# Swapping side chains on a nanobody against a DUF4325 protein

The target is a DUF4325 domain-containing protein from Hydrogenothermaceae.

Target sequence: MVVIKVKEIFNQDMLGSRENGLILRQKVEEELSRSSIVVIDFEGIDLTTQGFVDEFIGVLIREKGLDFVREHIKIKNASDFVKLIIQLVISYSKKAA

Starting nanobody, numbered sequentially along the chain: EVQLVESGGGLVQPGGSLRLSCTASGMTIGILGMGWYRQAPGNQRELAATIDSDGTLNYADSVKGRFTISRDKNTVYLQMNSLKPEDTAVYYCHLLREVRFGFVTDYWGQGTQVTVSS

Predicted starting complex, target first:
Amino acid sequence: MVVIKVKEIFNQDMLGSRENGLILRQKVEEELSRSSIVVIDFEGIDLTTQGFVDEFIGVLIREKGLDFVREHIKIKNASDFVKLIIQLVISYSKKAA
Amino acid sequence: EVQLVESGGGLVQPGGSLRLSCTASGMTIGILGMGWYRQAPGNQRELAATIDSDGTLNYADSVKGRFTISRDKNTVYLQMNSLKPEDTAVYYCHLLREVRFGFVTDYWGQGTQVTVSS
């Protein structure tokens, strides 16, 4: 498995914008070509926007399905706020799929 | 709750060998990986060797060819050969487990001292 440390990519305490979400999603997709599991480490990230999270994981759920995302993508060290946003995006994305 | 019990550390002369073991107990469902990190005085904790649930092995460049990681169920072993003074560190057992759908947590042992000195 591969660990992506989000803080090392963006070096920000708060992650917003769909542009940054796309950067993270492209990194995840690249690592999935080489590993069956990608762990996304949110250590040092206090806040995110819904747009950021939707672009990185919501799009993956809609394109590849919830089962694919559940099997291959894991989240580590997310704050309570970041967890809530991730869970919200997963919830509405699986309904749209 | 997961508990990690480490053993096998100690004092050894350069060129010697040690075998570390770590056994996970408690809530051991959902283990994604197990392994060893090490921390020398004044340094950050760094990966030494890990083994994933799919059998993938990861070694630090500084230990490749000298250290061998293996796993049998909930126990992980680190065979350390051709030990050097630079290998002196506290070795921490590490376990990564999925605790809730899509969310994973690290678990750490108490650490075992490995000292390589003449």

All structures and binding outcomes here are computed predictions, and none has been tested by experiment.

## Design 1: D52T + F103D

The starting nanobody is our first reference. Its D52, in CDR2, lies against target M1 and hydrogen bonds to that residue's backbone, while F103, in CDR3, rests on target I75, K83 and Q87. If you make D52T + F103D, predicted binding goes down sharply.

The model no longer places the binder reliably, so there are no new contacts to inspect. I suspect a carboxylate is a poor substitute for a phenyl ring beside I75, though either swap could be responsible.

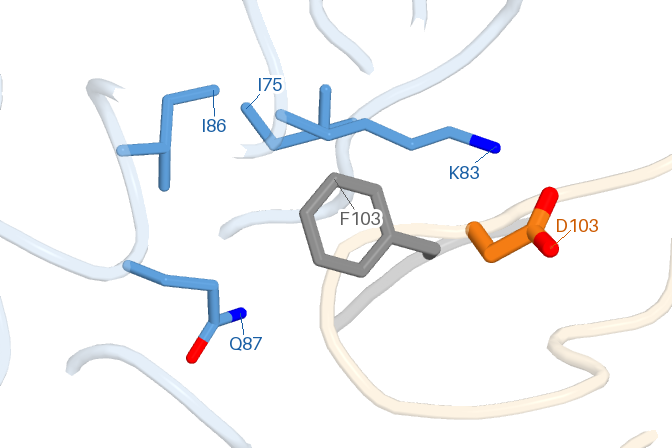
F103D beside target I75, K83, I86 and Q87, with the old side chain in gray, the new one in orange and target residues in blue. In every panel, a dashed line is a polar contact in that particular model; the text counts only contacts that most of the models share.

## Design 2: D106N

D106, in CDR3, leans on target K76 and forms a salt bridge with it. With D106N installed, the nanobody is predicted to be a far inferior binder.

Again, no trustworthy pose emerges. Asparagine has nearly the shape of aspartate without the charge, which suggests that the ion pair with K76 is an important anchor.

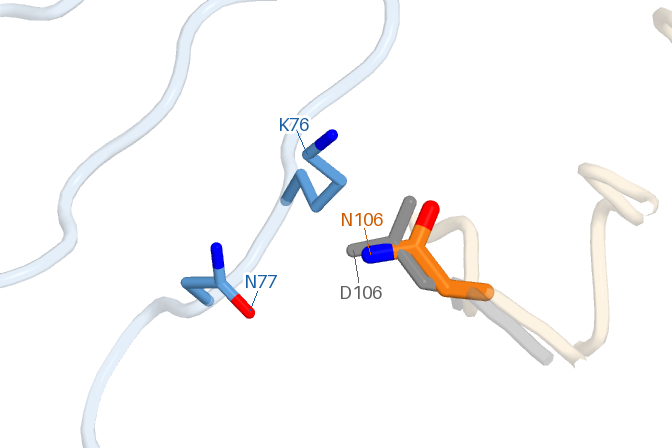
D106N with target K76 and N77.

## Design 3: G102M

G102, in CDR3, meets the target through a main-chain hydrogen bond with I75. With the reference as the baseline, G102M raises predicted affinity.

The hydrogen bond survives, and the new side chain settles among target I57, V69, R70, I73 and I90. Flexible, nonpolar methionine probably fills a largely hydrophobic site that glycine leaves empty. This design becomes the reference.

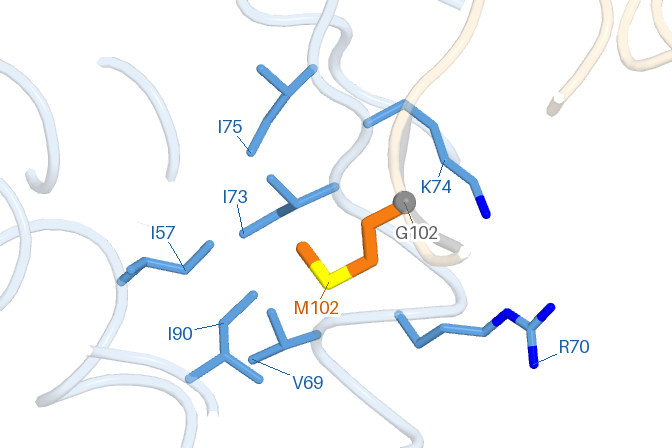
G102M among target I57, V69, R70, I73, I75 and I90.

## Design 4: V104G

V104, in CDR3, also pairs its backbone with target I75, and it lies against K74 and K76. The computed effect of V104G on binding, judged against the reference, is a reduction.

Glycine keeps the hydrogen bond but loses contact with the lysines. Valine likely helps by covering their aliphatic stems, and its branching may also favor an extended backbone along the target strand.

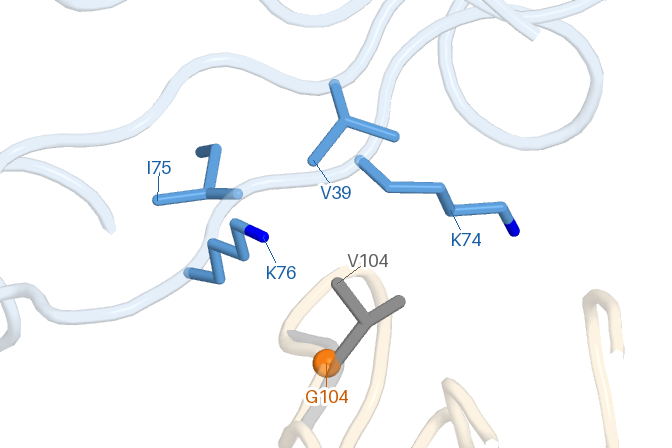
V104G beside target V39, K74, I75 and K76.

## Design 5: L32W

Here the swap is L32W, at a CDR1 leucine that rests on target K74. The result is predicted to be a much looser binder than the reference.

Tryptophan reaches target M1, I37 and V39 as well as K74, but binder D52 loses its packing against M1, and M102 comes away from target I90. The bulky indole may gain its contacts by nudging the rest of the interface out of place.

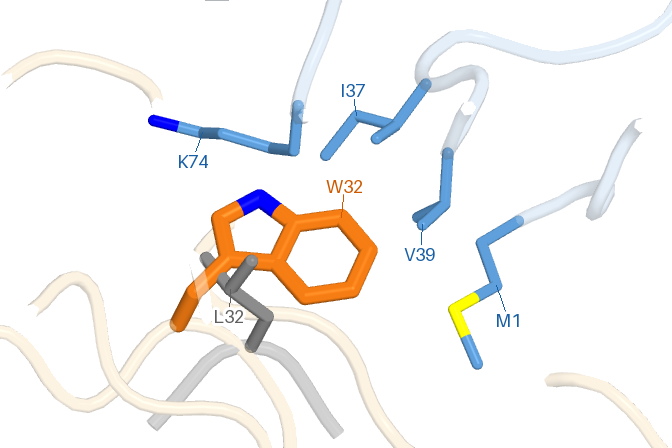
L32W with target M1, I37, V39 and K74.

## Design 6: D54N + F101W

D54, in CDR2, hydrogen bonds to target S36, and F101, in CDR3, lies on target L66 and R70. If you make D54N + F101W, modelled binding goes down.

N54 retains the bond to S36, and W101 adds target I90 to the old contacts. CDR2 also adjusts: D52 and T56 now bond to S36, and D52 meets target I37 while losing its bond to the M1 backbone. Either that rearrangement or the larger ring could account for the cost.

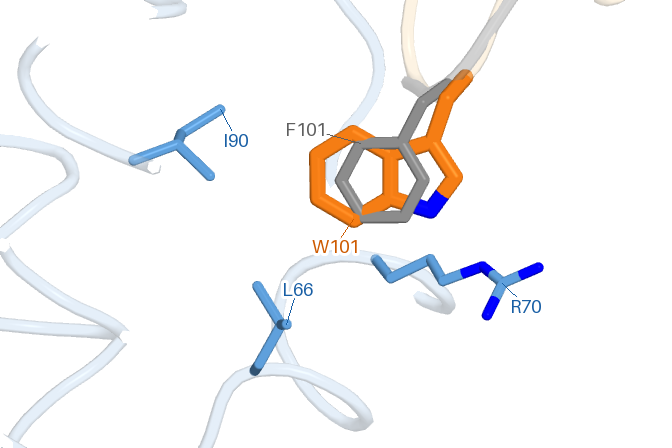
F101W against target L66, R70 and I90.

## Design 7: G33V + D106E

G33, in CDR1, only grazes target M1, while D106 holds the salt bridge to target K76. With G33V + D106E installed, we expect a much inferior binder.

E106 preserves both the bridge and the packing on K76. Elsewhere, binder D52 lets go of M1 and M102 loses target I90. Added bulk at 33 or the longer acid at 106 might shift how the nanobody sits, but this pair cannot tell us which.

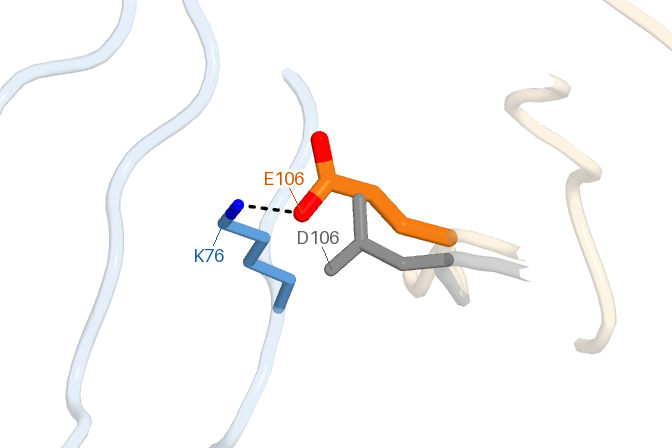
D106E beside target K76.

## Design 8: F103L

In the reference, binder F103 spans I75 on a target strand and K83, I86 and Q87 on a helix. Against that baseline, F103L lowers predicted affinity.

Leucine still reaches I75 and K83 but gives up I86 and Q87, and a new contact between binder F101 and target I90 does not make up the difference. The site seems to reward the breadth of a ring as well as hydrophobicity.

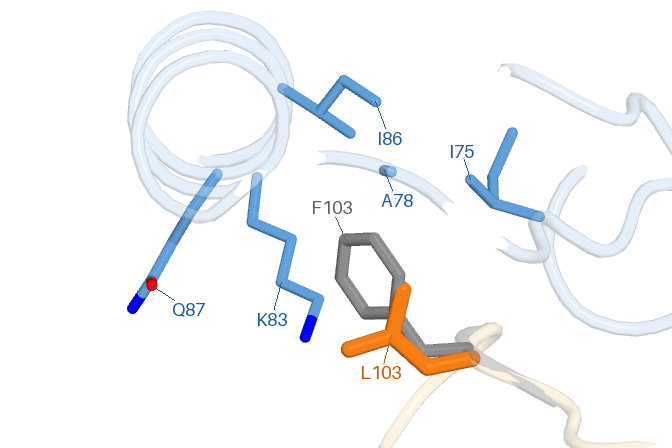
F103L among target I75, K83, I86 and Q87.

## Design 9: D106T

This swap puts a short, neutral side chain in place of the aspartate paired with target K76. The predicted effect of D106T on binding is a large reduction from the reference.

Threonine hydrogen bonds to K76, but the salt bridge and the packing are gone. Together with D106N, this argues that a merely polar group cannot stand in for the negative charge.

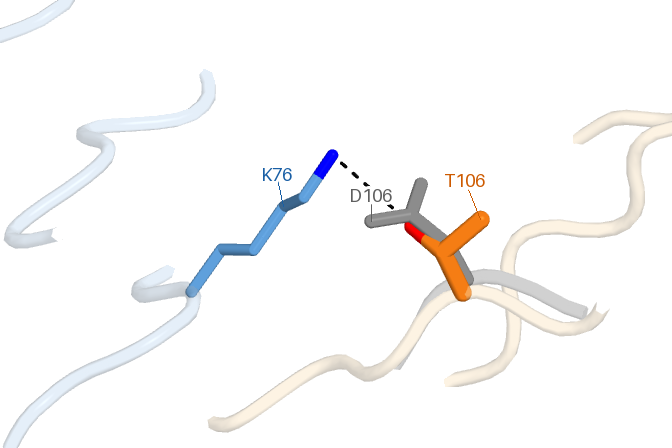
D106T beside target K76.

## Design 10: D52G + L96Y

Both swaps border target M1: D52 touches it and bonds to its backbone, and L96 presses on it from CDR3. The resulting nanobody is modelled as a far looser binder than the reference.

G52 makes no lasting contact with the target, while Y96 remains against M1. Losing the aspartate's hydrogen bond and fitting in a larger ring are both plausible penalties, and this design does not separate them.

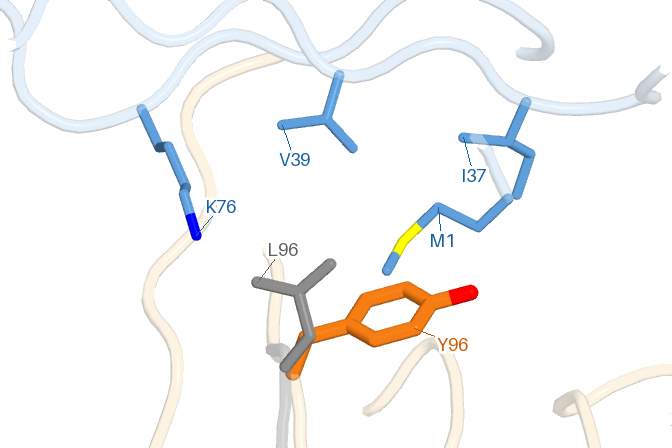
L96Y with target M1, I37, V39 and K76.

## Design 11: S53I + F101P

S53, in CDR2, has no consistent partner on the target, and F101 lies on target L66 and R70. If you make S53I + F101P, predicted binding goes up.

The contacts hardly explain it, since I53 only brushes target I37 and P101 only brushes R70. Proline may steady the loop just ahead of M102, but the gain belongs to the pair. Both swaps join G102M in the new reference.

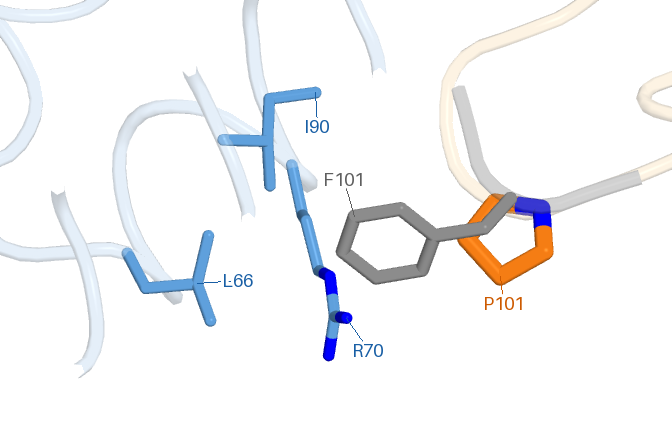
F101P near target L66, R70 and I90.

## Design 12: L96M

Binder L96 sits against target M1. With L96M installed, the nanobody is predicted to be about equivalent to the reference.

Methionine keeps M1 and extends to target V39 and K76. A flexible nonpolar side chain of similar size appears to be tolerated, although its extra reach brings no clear benefit. The reference keeps leucine.

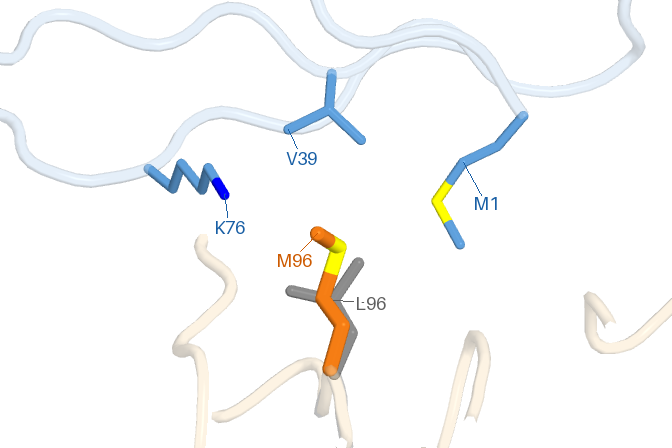
L96M with target M1, V39 and K76.

## Design 13: L96Y

The same leucine on target M1 now becomes tyrosine, with no accompanying swap. Relative to the reference, L96Y greatly lowers computed affinity.

Tyrosine touches target M1, V3 and K76 and hydrogen bonds to K76, so the contacts alone would mislead us. Since methionine is tolerated, I would guess that the rigid ring fits poorly. It may have contributed to the loss in design 10 as well.

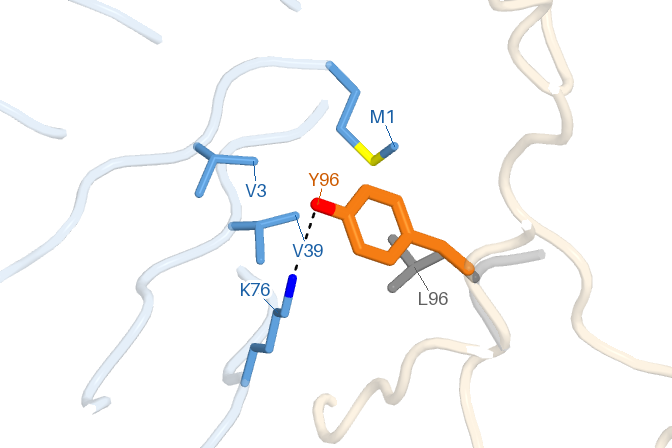
L96Y among target M1, V3, V39 and K76.

## Design 14: P101W

Binder P101 makes only glancing contact with target R70. The modelled effect of P101W on binding, judged against the reference, is a reduction.

Tryptophan covers target L66, R70 and I90, as it does in design 6. Proline does better while touching less, which supports the idea that loop shape matters more than buried surface at this position.

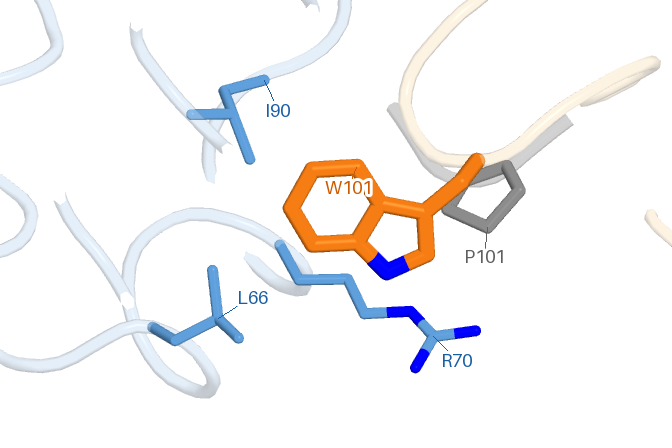
P101W against target L66, R70 and I90.

## Design 15: G33E + F103Y

This design changes G33, at the fringe of target M1, together with F103, which covers target I75, K83, I86 and Q87. The result is predicted to bind about as tightly as the reference.

E33 now rests on M1, while Y103 keeps only I75 and K83. Binder I53 and L96 gain packing on target I37 and K76 respectively, and M102 loses target I90. Gains and losses may cancel, so neither swap is necessarily neutral alone. Neither is carried forward.

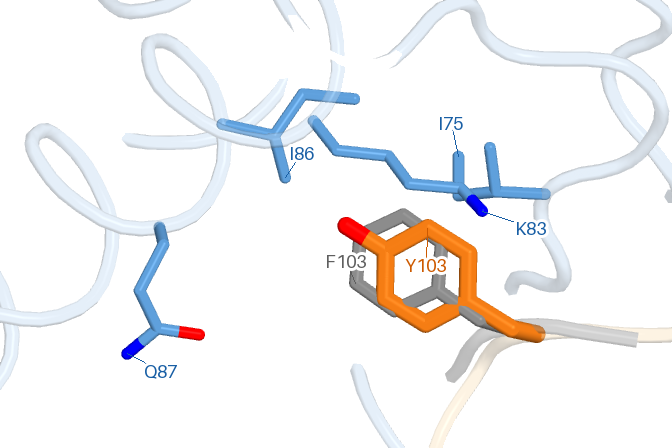
F103Y beside target I75, K83, I86 and Q87.

## Design 16: L32I + D106E

Binder L32 rests on target K74, and D106 pairs with target K76. With L32I + D106E installed, the prediction is for a binder inferior to the reference.

I32 keeps K74 and adds target M1, and E106 keeps the salt bridge, so no lost contact explains the drop. Both designs containing E106 fall behind, hinting that the acid's length matters, but each also carries another swap.

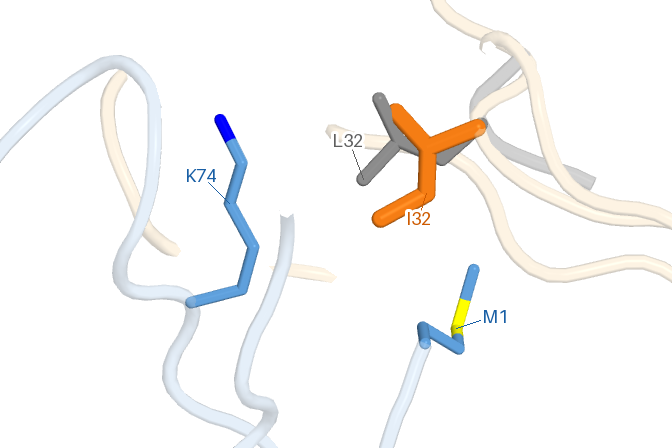
L32I with target M1 and K74.

## Design 17: N58Q

N58, in CDR2, scarcely reaches target M1. With the reference as the baseline, N58Q leaves predicted affinity roughly where it is.

The longer glutamine hydrogen bonds to the M1 backbone. At the rim of an interface, such a bond may do little more than replace one to water. The reference retains asparagine.

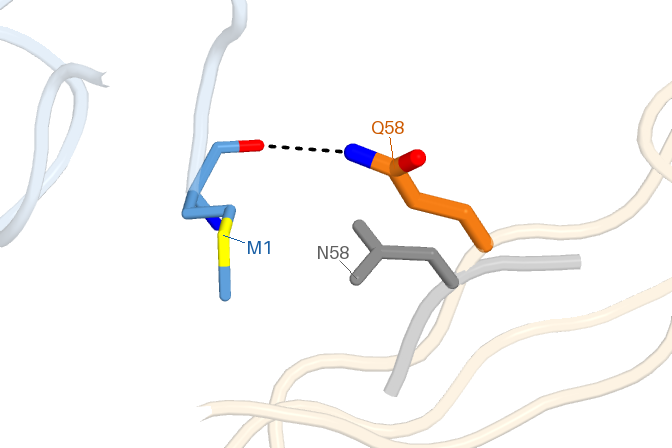
N58Q beside target M1.

## Design 18: L32R

Here arginine replaces the CDR1 leucine lying against target K74. Judged against the reference, the expected effect of L32R is a reduction in binding.

R32 forms a salt bridge with target E71, but it also brings a positive charge close to K74. Repulsion and the loss of leucine's nonpolar contact probably outweigh the new ion pair.

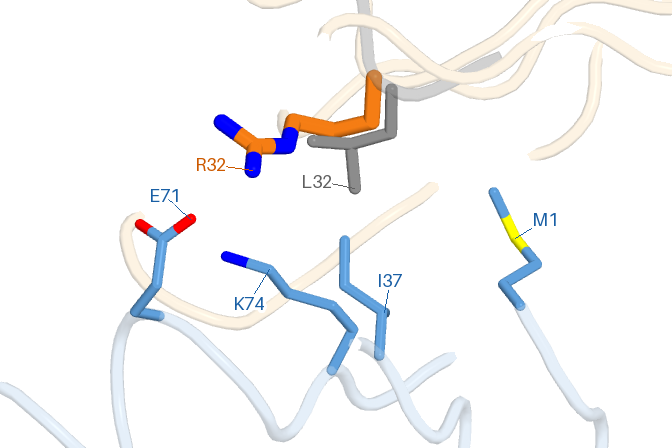
L32R among target M1, I37, E71 and K74.

## Design 19: I53Y + P101R

These swaps replace lightly engaged residues, I53 near target I37 and P101 near target R70. The resulting nanobody is predicted to be a looser binder than the reference.

Y53 now sits against I37 and R101 against R70, which puts like charges side by side. That repulsion, or the loss of proline's rigidity, could explain the result, although the tyrosine may share responsibility.

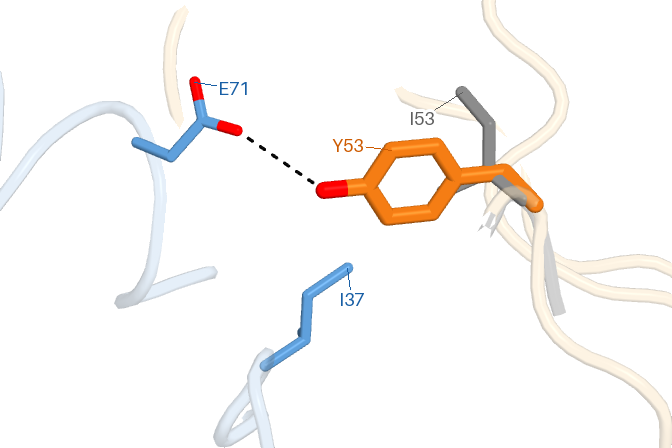
I53Y with target I37 and E71.

## What this target wants from a binder

The best overall is design 11, which carries S53I + F101P + G102M. It is predicted to bind far better than the starting nanobody, and its interface is modelled with confidence.

Final sequence: EVQLVESGGGLVQPGGSLRLSCTASGMTIGILGMGWYRQAPGNQRELAATIDIDGTLNYADSVKGRFTISRDKNTVYLQMNSLKPEDTAVYYCHLLREVRPMFVTDYWGQGTQVTVSS

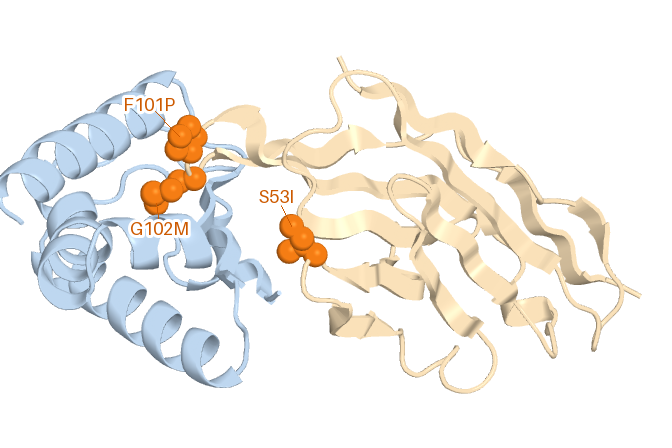
The whole final complex, with the target in pale blue, the binder in pale orange and the side chains that differ from the start as orange spheres.

The predictions favor a CDR3 that pairs its backbone with target I75 through positions 102 and 104, with nonpolar side chains covering the surface around it. Methionine at 102, reaching target V69, R70, I73 and I90, is the one gain traceable to a single swap. Phenylalanine does better than leucine at 103, and valine better than glycine at 104. Proline at 101 does better than tryptophan, though its advantage over the original phenylalanine is seen only together with I53.

They also favor a negative charge facing target K76. Aspartate at 106 is the safest choice, and both neutral replacements are very costly. The best design also retains the salt bridge from binder E98 to target K74, which is never varied, and the hydrogen bonds from binder D52 and D54 to target M1 and S36.

Around target M1 and K74, the predictions prefer medium-sized aliphatic side chains: leucine at 32, and leucine or methionine at 96. They argue against large aromatics at either position, and against positive charge beside K74 and possibly R70. Extra contacts are a poor guide on this surface, since several larger side chains touch more of the target and still lower predicted binding.